# Antibody variants against an acyl carrier protein

The target is an acyl carrier protein from Bacillota.

Target sequence: MTTFERVKNIIVDSLSCDADQVTLEANLKEDLDADSLEAVELIMAIEDEFGIEIPDEVSTTISTVQQIVDYIDQNA

Starting antibody Fv, numbered sequentially along each chain: VH: EVQLQQSGAELVKPGASVKLSCKASGYTFTSYVMHWVKQRPGRGLEWIGRIYPGNGETKYNLKFKSKATLTVDKPSSTAYMQLSSLTSEDSAVYYCARSGYVLREGMDYWGQGTTLTVSS VL: QAVVTQESALTTSPGETVTLTCRSSTGAVTTSNYANWVQEKPRHLFTGLIGGRGIRVPGVPARFSGSLIGNKAALTITGAQTEDEAIYFCALRYRSVYVFGGGTKLTVL

Predicted starting complex, target first:
Amino acid sequence: MTTFERVKNIIVDSLSCDADQVTLEANLKEDLDADSLEAVELIMAIEDEFGIEIPDEVSTTISTVQQIVDYIDQNA
Amino acid sequence: EVQLQQSGAELVKPGASVKLSCKASGYTFTSYVMHWVKQRPGRGLEWIGRIYPGNGETKYNLKFKSKATLTVDKPSSTAYMQLSSLTSEDSAVYYCARSGYVLREGMDYWGQGTTLTVSS
Amino acid sequence: QAVVTQESALTTSPGETVTLTCRSSTGAVTTSNYANWVQEKPRHLFTGLIGGRGIRVPGVPARFSGSLIGNKAALTITGAQTEDEAIYFCALRYRSVYVFGGGTKLTVL
Repeated sequence: MTTFERVKNIIVDSLSCDADQVTLEANLKEDLDADSLEAVELIMAIEDEFGIEIPDEVSTTISTVQQIVDYIDQNA
Repeated sequence: EVQLQQSGAELVKPGASVKLSCKASGYTFTSYVMHWVKQRPGRGLEWIGRIYPGNGETKYNLKFKSKATLTVDKPSSTAYMQLSSLTSEDSAVYYCARSGYVLREGMDYWGQGTTLTVSS
Repeated sequence: QAVVTQESALTTSPGETVTLTCRSSTGAVTTSNYANWVQEKPRHLFTGLIGGRGIRVPGVPARFSGSLIGNKAALTITGAQTEDEAIYFCALRYRSVYVFGGGTKLTVL
């Protein structure tokens, strides 16, 4: 599976959203209705799946699915 | 020391509403999540929902979404749960429990419980 | 709706290792279920033991550990003590909702 496909599965699980809503361009808060706690929980789930650490200063700059995928591809 | 002090037992009539309270002390109220849990004899525990006092964000078990409303009062470090349109099925012991900001931390401290009796 | 199932009762002896399990009706329990373990002692005394990913709550004795075993969440007590006699609940997260098991009554004789 691609990085995007793996991230998408995590987002669908974490946020209880439709798979069709999860595009690379999707904004976690604005398009996927994540609140602040849900966004933190999603970041934690991604760290667990990929075995990586996402520093707080990076996680606060992440707003789109693309940014998550890019970070993983550069750091995993 | 962390403490969650819940309000006293309530006896109410069907159709009424009640507001239960949970006063927190011994920690920074706005830095932890507050959960509410229902216990009926022989039926185990049911998770009702949670609120993050830092920003007021809530999440509910769908079963309770039209029954329960979670709020907080930051100055008093008190969490509230209002239960509406009460029926005998709402008779239970209700607990508040805190957890860390992230899901990895568990529901570490619990209140003593509030007994609600809904009777005609 | 998911059902979370625990053993109704278990008996052990002081010094023994005992494992309580927590099964999901929807399939294997994974790290995404953030299994939590909570102890109830008499008079509605609830305390948390284990958070998600097996993280022990600070101050909980090291004899308590959480893990995933054979598609289930597990609470293991290594060297049970008489004060461990209690009811133990697990909670599994499904999306944004927790579901509790029915609880296991642990007797230590």

All structures and outcomes here are computed predictions, not experimental measurements.

## 1. VL S32Y, V97A and Y98F

With the starting design as the baseline, VL S32Y, V97A and Y98F raise predicted affinity. The start has no reliable placement on the target, but now VL Tyr32, in CDR-L1, rests against target Asp13 and Ala45. VL Ala97 and Phe98, in CDR-L3, make no lasting contact. The broad tyrosine ring may supply an anchor, though the three replacements are not tested separately. This variant becomes the baseline.

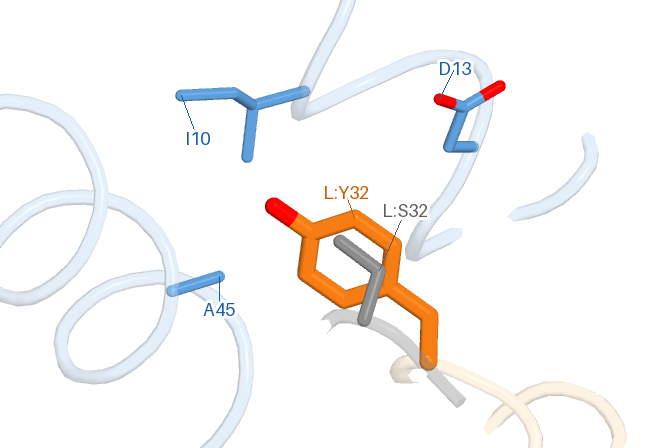
VL S32Y is shown with target Ile10, Asp13 and Ala45, with the old side chain gray, the new one orange and target residues blue. Each close-up shows one of several predicted models, with close polar atoms joined by dashes; the discussion ignores those that don't recur across predictions.

## 2. VH E57S and VL S96W

If you make VH E57S and VL S96W, predicted binding goes down. In the baseline, VH Glu57 of CDR-H2 hydrogen-bonds to the side chain and backbone of target Ser36, despite lying near the like-charged Asp35. VL Ser96 hydrogen-bonds to target Glu38. The variant cannot be placed with confidence, perhaps because serine is too short at one site or tryptophan too bulky at the other. The baseline stays.

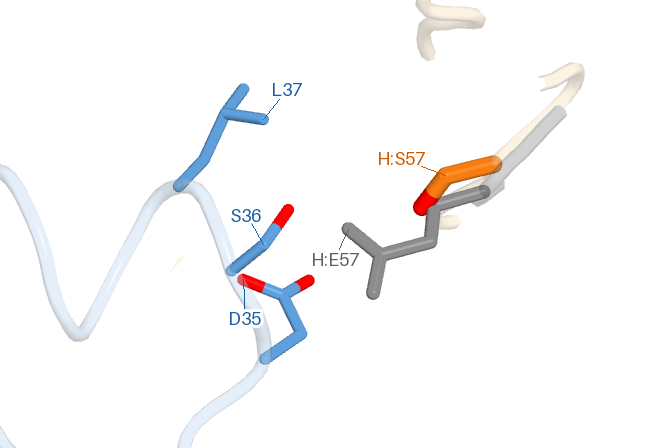
VH E57S is overlaid on the earlier pose, near target Asp35, Ser36 and Leu37.

## 3. VH N55D and Y101L

What VH N55D and Y101L do to predicted binding is weaken it. VH Asn55 in CDR-H2 and Tyr101 in CDR-H3 both hydrogen-bond to target Ser36, and the tyrosine also covers Leu37 and Val40. Aspartate brings negative charge toward an acidic target, while leucine has no side-chain group for hydrogen bonding. Either could explain why the pose becomes uncertain, and neither is kept.

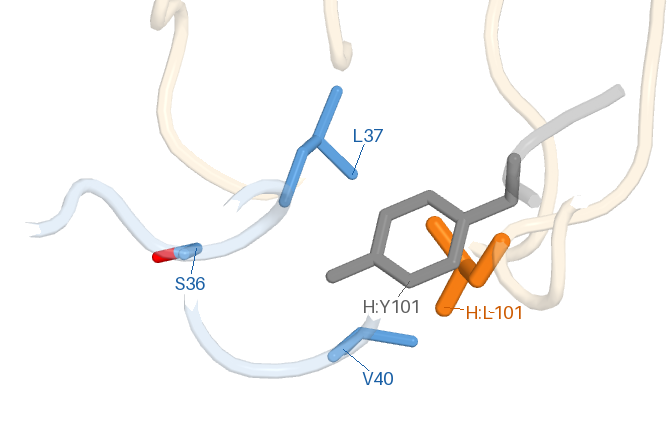
VH Y101L is shown with target Ser36, Leu37 and Val40.

## 4. VH E57N and R104H, VL Y32M

Against the baseline, VH E57N and R104H with VL Y32M sharply lower predicted affinity. The replacements disturb the VH Glu57 bonds to target Ser36, the VL Tyr32 contacts with Asp13 and Ala45, and VH Arg104, which lies against Met44 and forms a salt bridge with Asp48. No dependable pose remains to show which matters most. The variant is dropped.

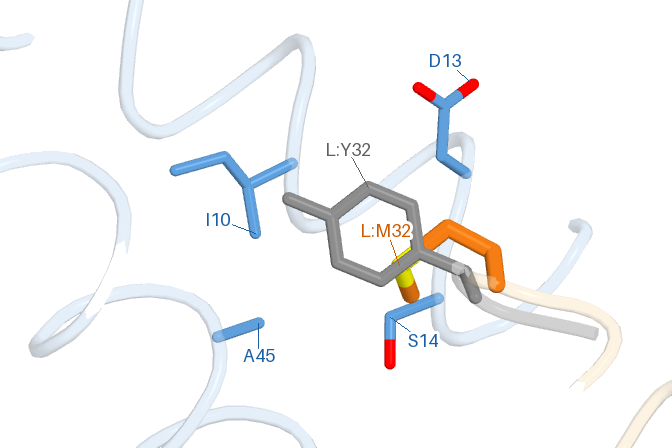
VL Y32M is overlaid on the earlier pose, near target Ile10, Asp13, Ser14 and Ala45.

## 5. VH V102I, R104S and E105S, VL R93Y

If you make VH V102I, R104S and E105S with VL R93Y, predicted binding goes up greatly. In CDR-H3, VH Ser104 gives up arginine's contacts with target Met44 and Asp48 but hydrogen-bonds to Glu41 through both backbone and side chain. VH Ile102 keeps valine's contact with Met44. VH position 105 has no steady contact before or after, though it sheds a negative charge.

In CDR-L3, VL Arg93 only grazes target Ser14, whereas VL Tyr93 lies against Glu38 and hydrogen-bonds to it. The new bonds plausibly outweigh the lost salt bridges, including one from VL Arg53 to target Asp48. All four replacements carry forward.

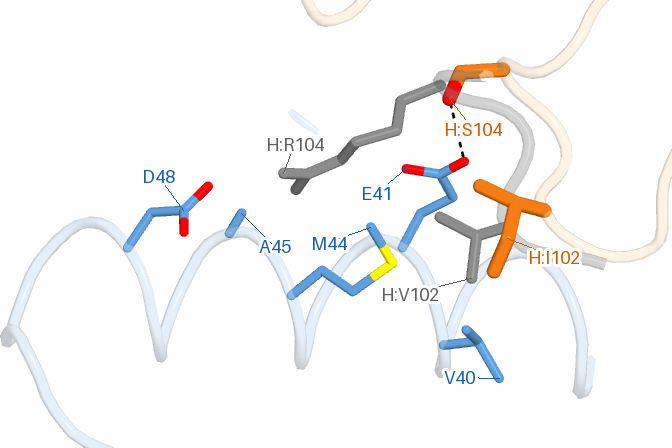
VH R104S and V102I are shown with target Val40, Glu41, Met44, Ala45 and Asp48.

## 6. VH S104K

What VH S104K does to predicted binding is weaken it greatly. Both hydrogen bonds to target Glu41 vanish, and the lysine merely brushes Glu41 and Met44. VL Arg95 also loses its bond to the backbone of target Ser16. This single replacement suggests that a compact, well-placed hydroxyl is worth more here than positive charge, even beside an acid. Serine stays.

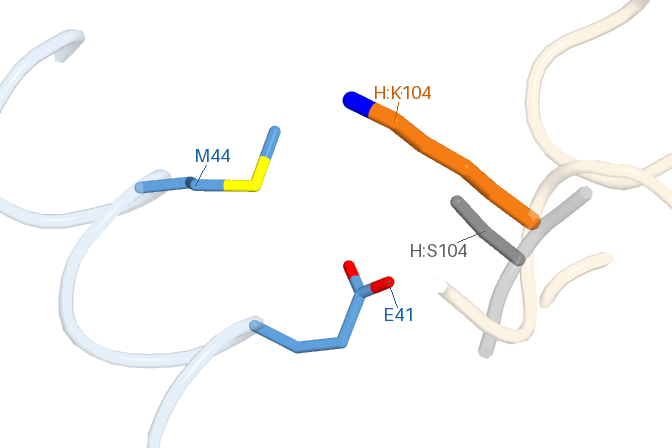
VH S104K is shown with target Glu41 and Met44.

## 7. VH V33D and S104R, VL Y32W and R95L

Against the baseline, VH V33D and S104R with VL Y32W and R95L steeply lower predicted affinity, leaving no trustworthy pose. Aspartate puts a charge where VH Val33, in CDR-H1, meets the hydrophobic target Leu37. Leucine cannot reproduce the VL Arg95 salt bridge to target Asp18. The variant also replaces the Glu41-binding VH Ser104 and enlarges the VL Tyr32 ring beside target Asp13, Ser14 and Ala45. Any of these could contribute, and none is kept.

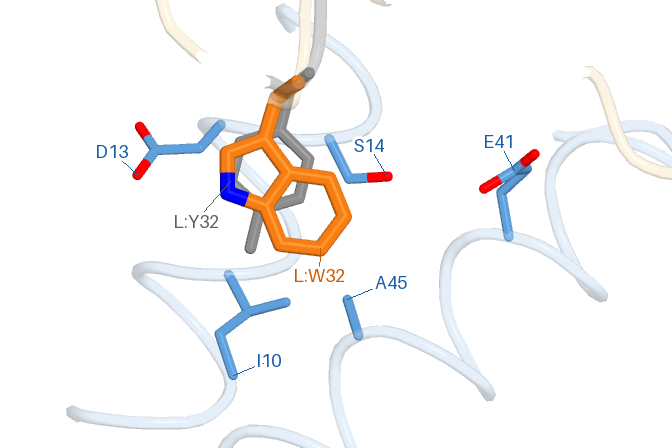
VL Y32W is overlaid on the earlier pose, near target Ile10, Asp13, Ser14, Glu41 and Ala45.

## 8. VL T30K

If you make VL T30K, predicted binding goes up. Neither threonine nor lysine at this CDR-L1 position holds a steady target contact, so direct contacts do not explain the gain. Elsewhere, VL Arg53 regains its salt bridge with target Asp48. Longer-range attraction to the acidic target is one possible cause. VL Lys30 joins the baseline.

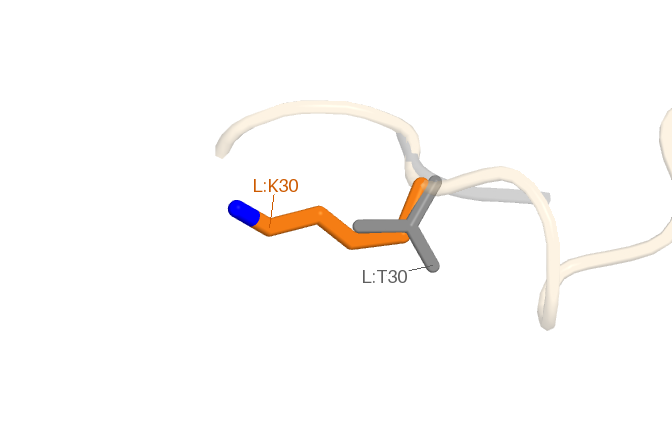
VL T30K is shown with the old binder overlaid on the new pose and no target residue close enough to draw.

## 9. VH V33L, VL Y93H and R95V

What VH V33L with VL Y93H and R95V does to predicted binding is weaken it severely, and the pose becomes unreliable. In the baseline, VL Arg95 hydrogen-bonds to the backbone of target Val12, Asp13, Ser16 and Cys17, and pairs with Asp18. Valine has neither the reach nor the side-chain donors to maintain that network. The shorter VL His93 may also miss target Glu38, and VH Leu33 may crowd Leu37. The baseline stays.

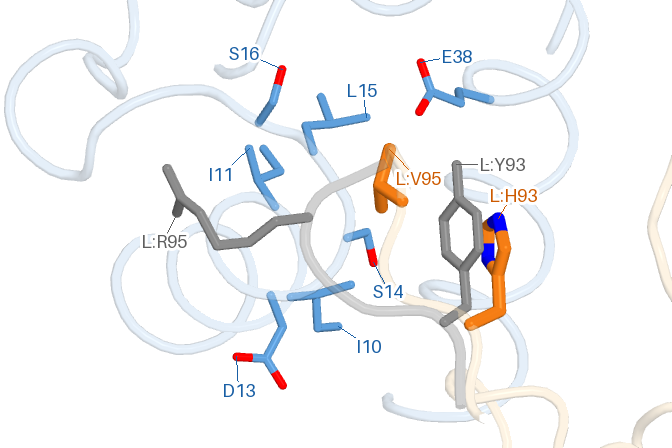
VL R95V and Y93H are overlaid on the earlier pose, near target Ile10, Ile11, Asp13 to Ser16 and Glu38.

## 10. VH L103P

Against the baseline, VH L103P lowers predicted affinity. VH Leu103 touches target Leu37 and Glu41 and bonds to Glu41 through its backbone. Proline keeps only the Leu37 contact, probably because it has no backbone NH to donate. Although VL Tyr93 gains contact with target Glu41, VH Val33 loses Leu37, VH Arg50 loses its salt bridge to Glu38, and VL Tyr34 loses its hydrogen bond to Glu41. Leucine stays.

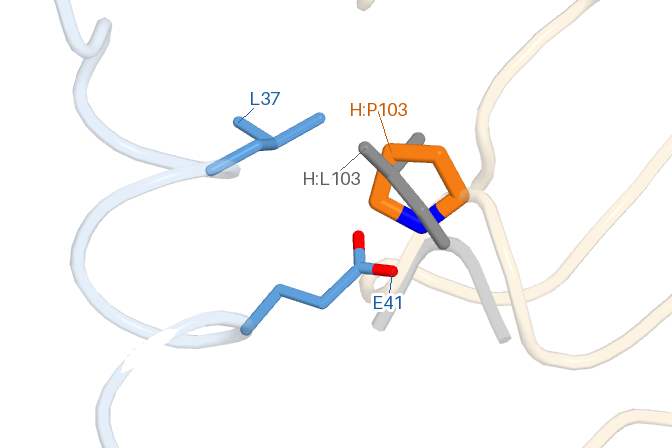
VH L103P is shown with target Leu37 and Glu41.

## 11. VH E57V and VL Y32R

If you make VH E57V and VL Y32R, predicted binding falls steeply, with no settled pose. Valine removes the like charge near target Asp35, but also the polar group that bonds to Ser36. Arginine could attract target Asp13, yet it may fit poorly where VL Tyr32 also touches the nonpolar Ile10 and Ala45. Better charge matching does not rescue this pair, which is dropped.

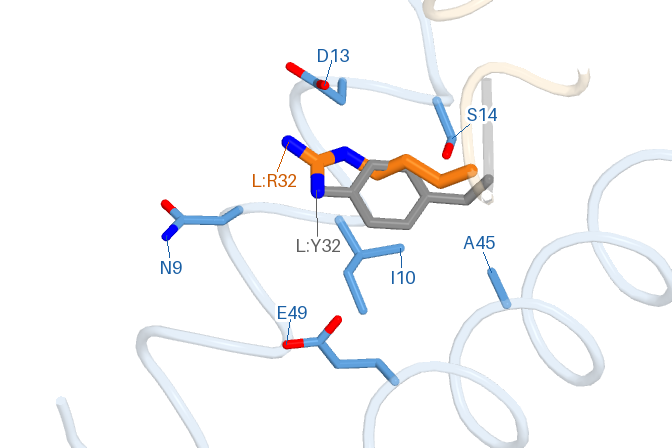
VL Y32R is overlaid on the earlier pose, near target Asn9, Ile10, Asp13, Ser14, Ala45 and Glu49.

## 12. VH I102Y, VL Y32W, R95E and S96Y

What VH I102Y with VL Y32W, R95E and S96Y does to predicted binding is weaken it greatly. The variant has no convincing placement. VL Glu95 reverses the charge facing target Asp18, which likely turns attraction into repulsion. Larger rings may also crowd VH Ile102's spot on target Met44, the VL Tyr32 site, and the place where VL Ser96 bonds to Ser14, Ser16 and Glu38. None is kept.

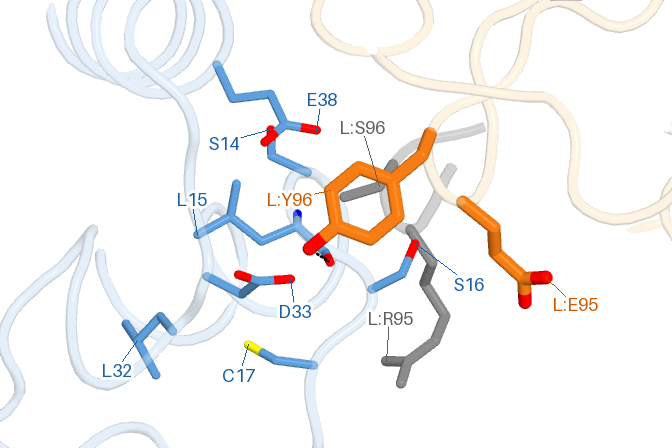
VL R95E and S96Y are shown with target Ser14 to Cys17, Leu32, Asp33 and Glu38.

## 13. VH K59S and L103R, VL R53S and Y93W

Against the baseline, VH K59S and L103R with VL R53S and Y93W sharply lower predicted affinity, and the pose is again uncertain. The serines remove the charges behind the salt bridges from VH Lys59 to target Asp33 and Glu38, and from VL Arg53, in CDR-L2, to Asp48. VH Arg103 puts charge beside target Leu37, and VL Trp93 lacks the hydroxyl suited to Glu38. Their separate costs are unknown, and the baseline stays.

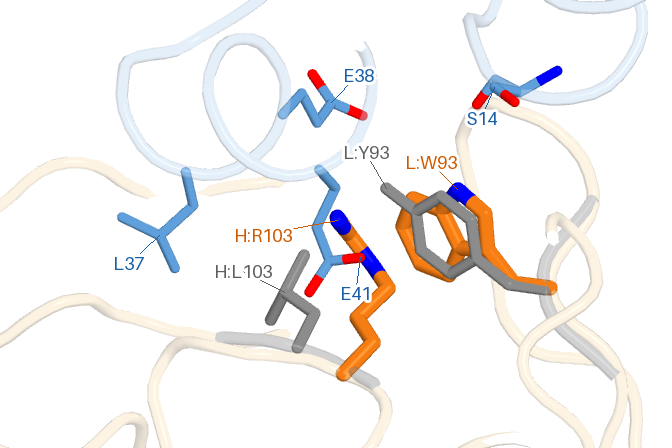
VH L103R and VL Y93W are overlaid on the earlier pose, near target Ser14, Leu37, Glu38 and Glu41.

## 14. VL Y34I and Y94H

If you make VL Y34I and Y94H, predicted binding goes up. VL Ile34 still touches target Glu41 but gives up tyrosine's hydrogen bond. VL His94 turns a packing contact with target Asp13 into a hydrogen bond. VH Tyr101 also gains contact and a hydrogen bond with target Ser36, and VL Arg95 adds a backbone bond to Ser14, suggesting a closer overall fit. Both replacements carry forward.

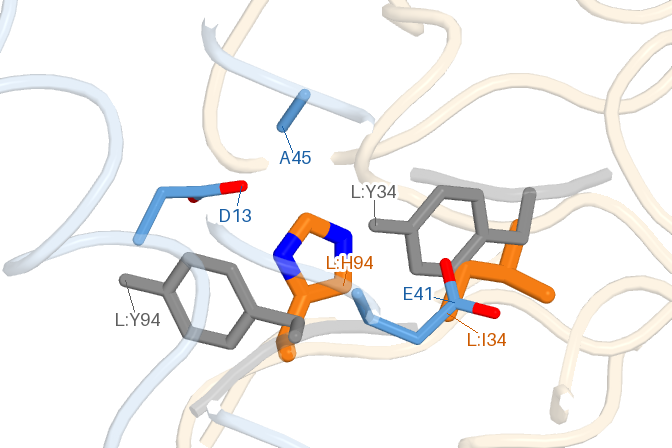
VL Y34I and Y94H are shown with target Asp13, Glu41 and Ala45.

## 15. VH I102V and S104T, VL S96T

What VH I102V and S104T with VL S96T do to predicted binding is weaken it greatly. VH Val102 keeps target Met44 but loses Val40, and VH Thr104 loses the backbone bond to Glu41 while keeping the other. VL Thr96 retains the backbone bond to target Ser14 and touches Leu15, Ser16 and Glu38, but no longer hydrogen-bonds to the last two. VH Leu103 loses its packing against target Leu37 and Glu41, and VL Arg53 its salt bridge to Glu41. Differences of one methyl group apparently add up in a close fit. The baseline stays.

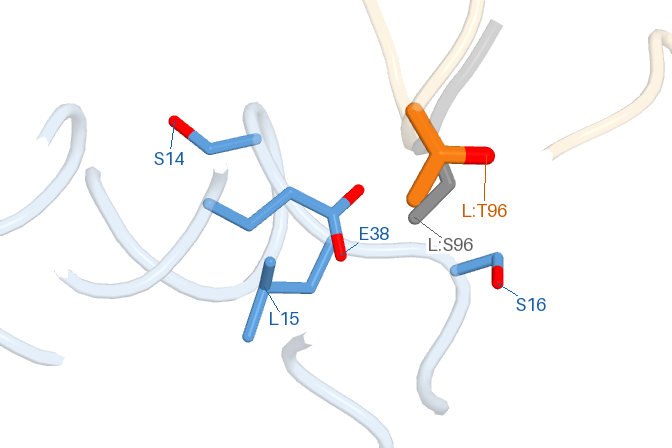
VL S96T is shown with target Ser14, Leu15, Ser16 and Glu38.

## What the predictions favor

The best design is variant 14, with a confidently modelled interface and far stronger predicted binding than the start.

Final sequence: VH: EVQLQQSGAELVKPGASVKLSCKASGYTFTSYVMHWVKQRPGRGLEWIGRIYPGNGETKYNLKFKSKATLTVDKPSSTAYMQLSSLTSEDSAVYYCARSGYILSSGMDYWGQGTTLTVSS VL: QAVVTQESALTTSPGETVTLTCRSSTGAVKTYNIANWVQEKPRHLFTGLIGGRGIRVPGVPARFSGSLIGNKAALTITGAQTEDEAIYFCALYHRSAFVFGGGTKLTVL

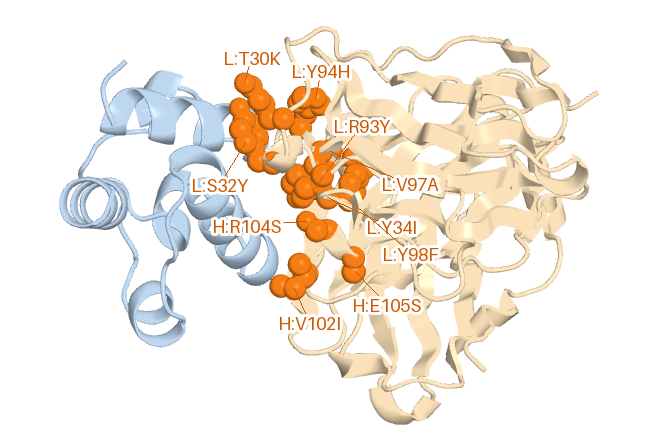
The final complex is shown with the target pale blue, the binder pale orange and side chains that differ from the start as orange spheres.

The predictions favor hydrophobic cover on the target's helical surface: VH Val33, Tyr52, Tyr101 and Leu103 around Leu37, VH Ile102 on Val40 and Met44, and VL Tyr32 on Ile10 and Ala45.

For the target's acids, they favor positive side chains within reach: VH Arg50 and Lys59 at Asp33, Asp35 and Glu38, VL Arg53 at Glu41 and Asp48, and VL Arg95 at Asp18.

They also favor precise hydrogen bonds. Target Glu41 takes them from the small VH Ser104 and the VH Leu103 backbone, Glu38 from VL Tyr93 and Ser96, Asp13 from VL Asn33 and His94, and Ser36 from VH Asn55, Glu57 and Tyr101. VL Arg95 and Ser96 hold the target backbone between Val12 and Cys17.

The clearest things to avoid are lysine at VH 104 and proline at VH 103, each tested alone. Replacing VH Glu57, VL Tyr32 or VL Arg95, or enlarging VL Ser96, is also disfavored, though only in combination with other replacements. Added positive charge is predicted to help at VL 30, away from direct contact, but to hurt at VH 104, where it displaces close hydrogen bonds.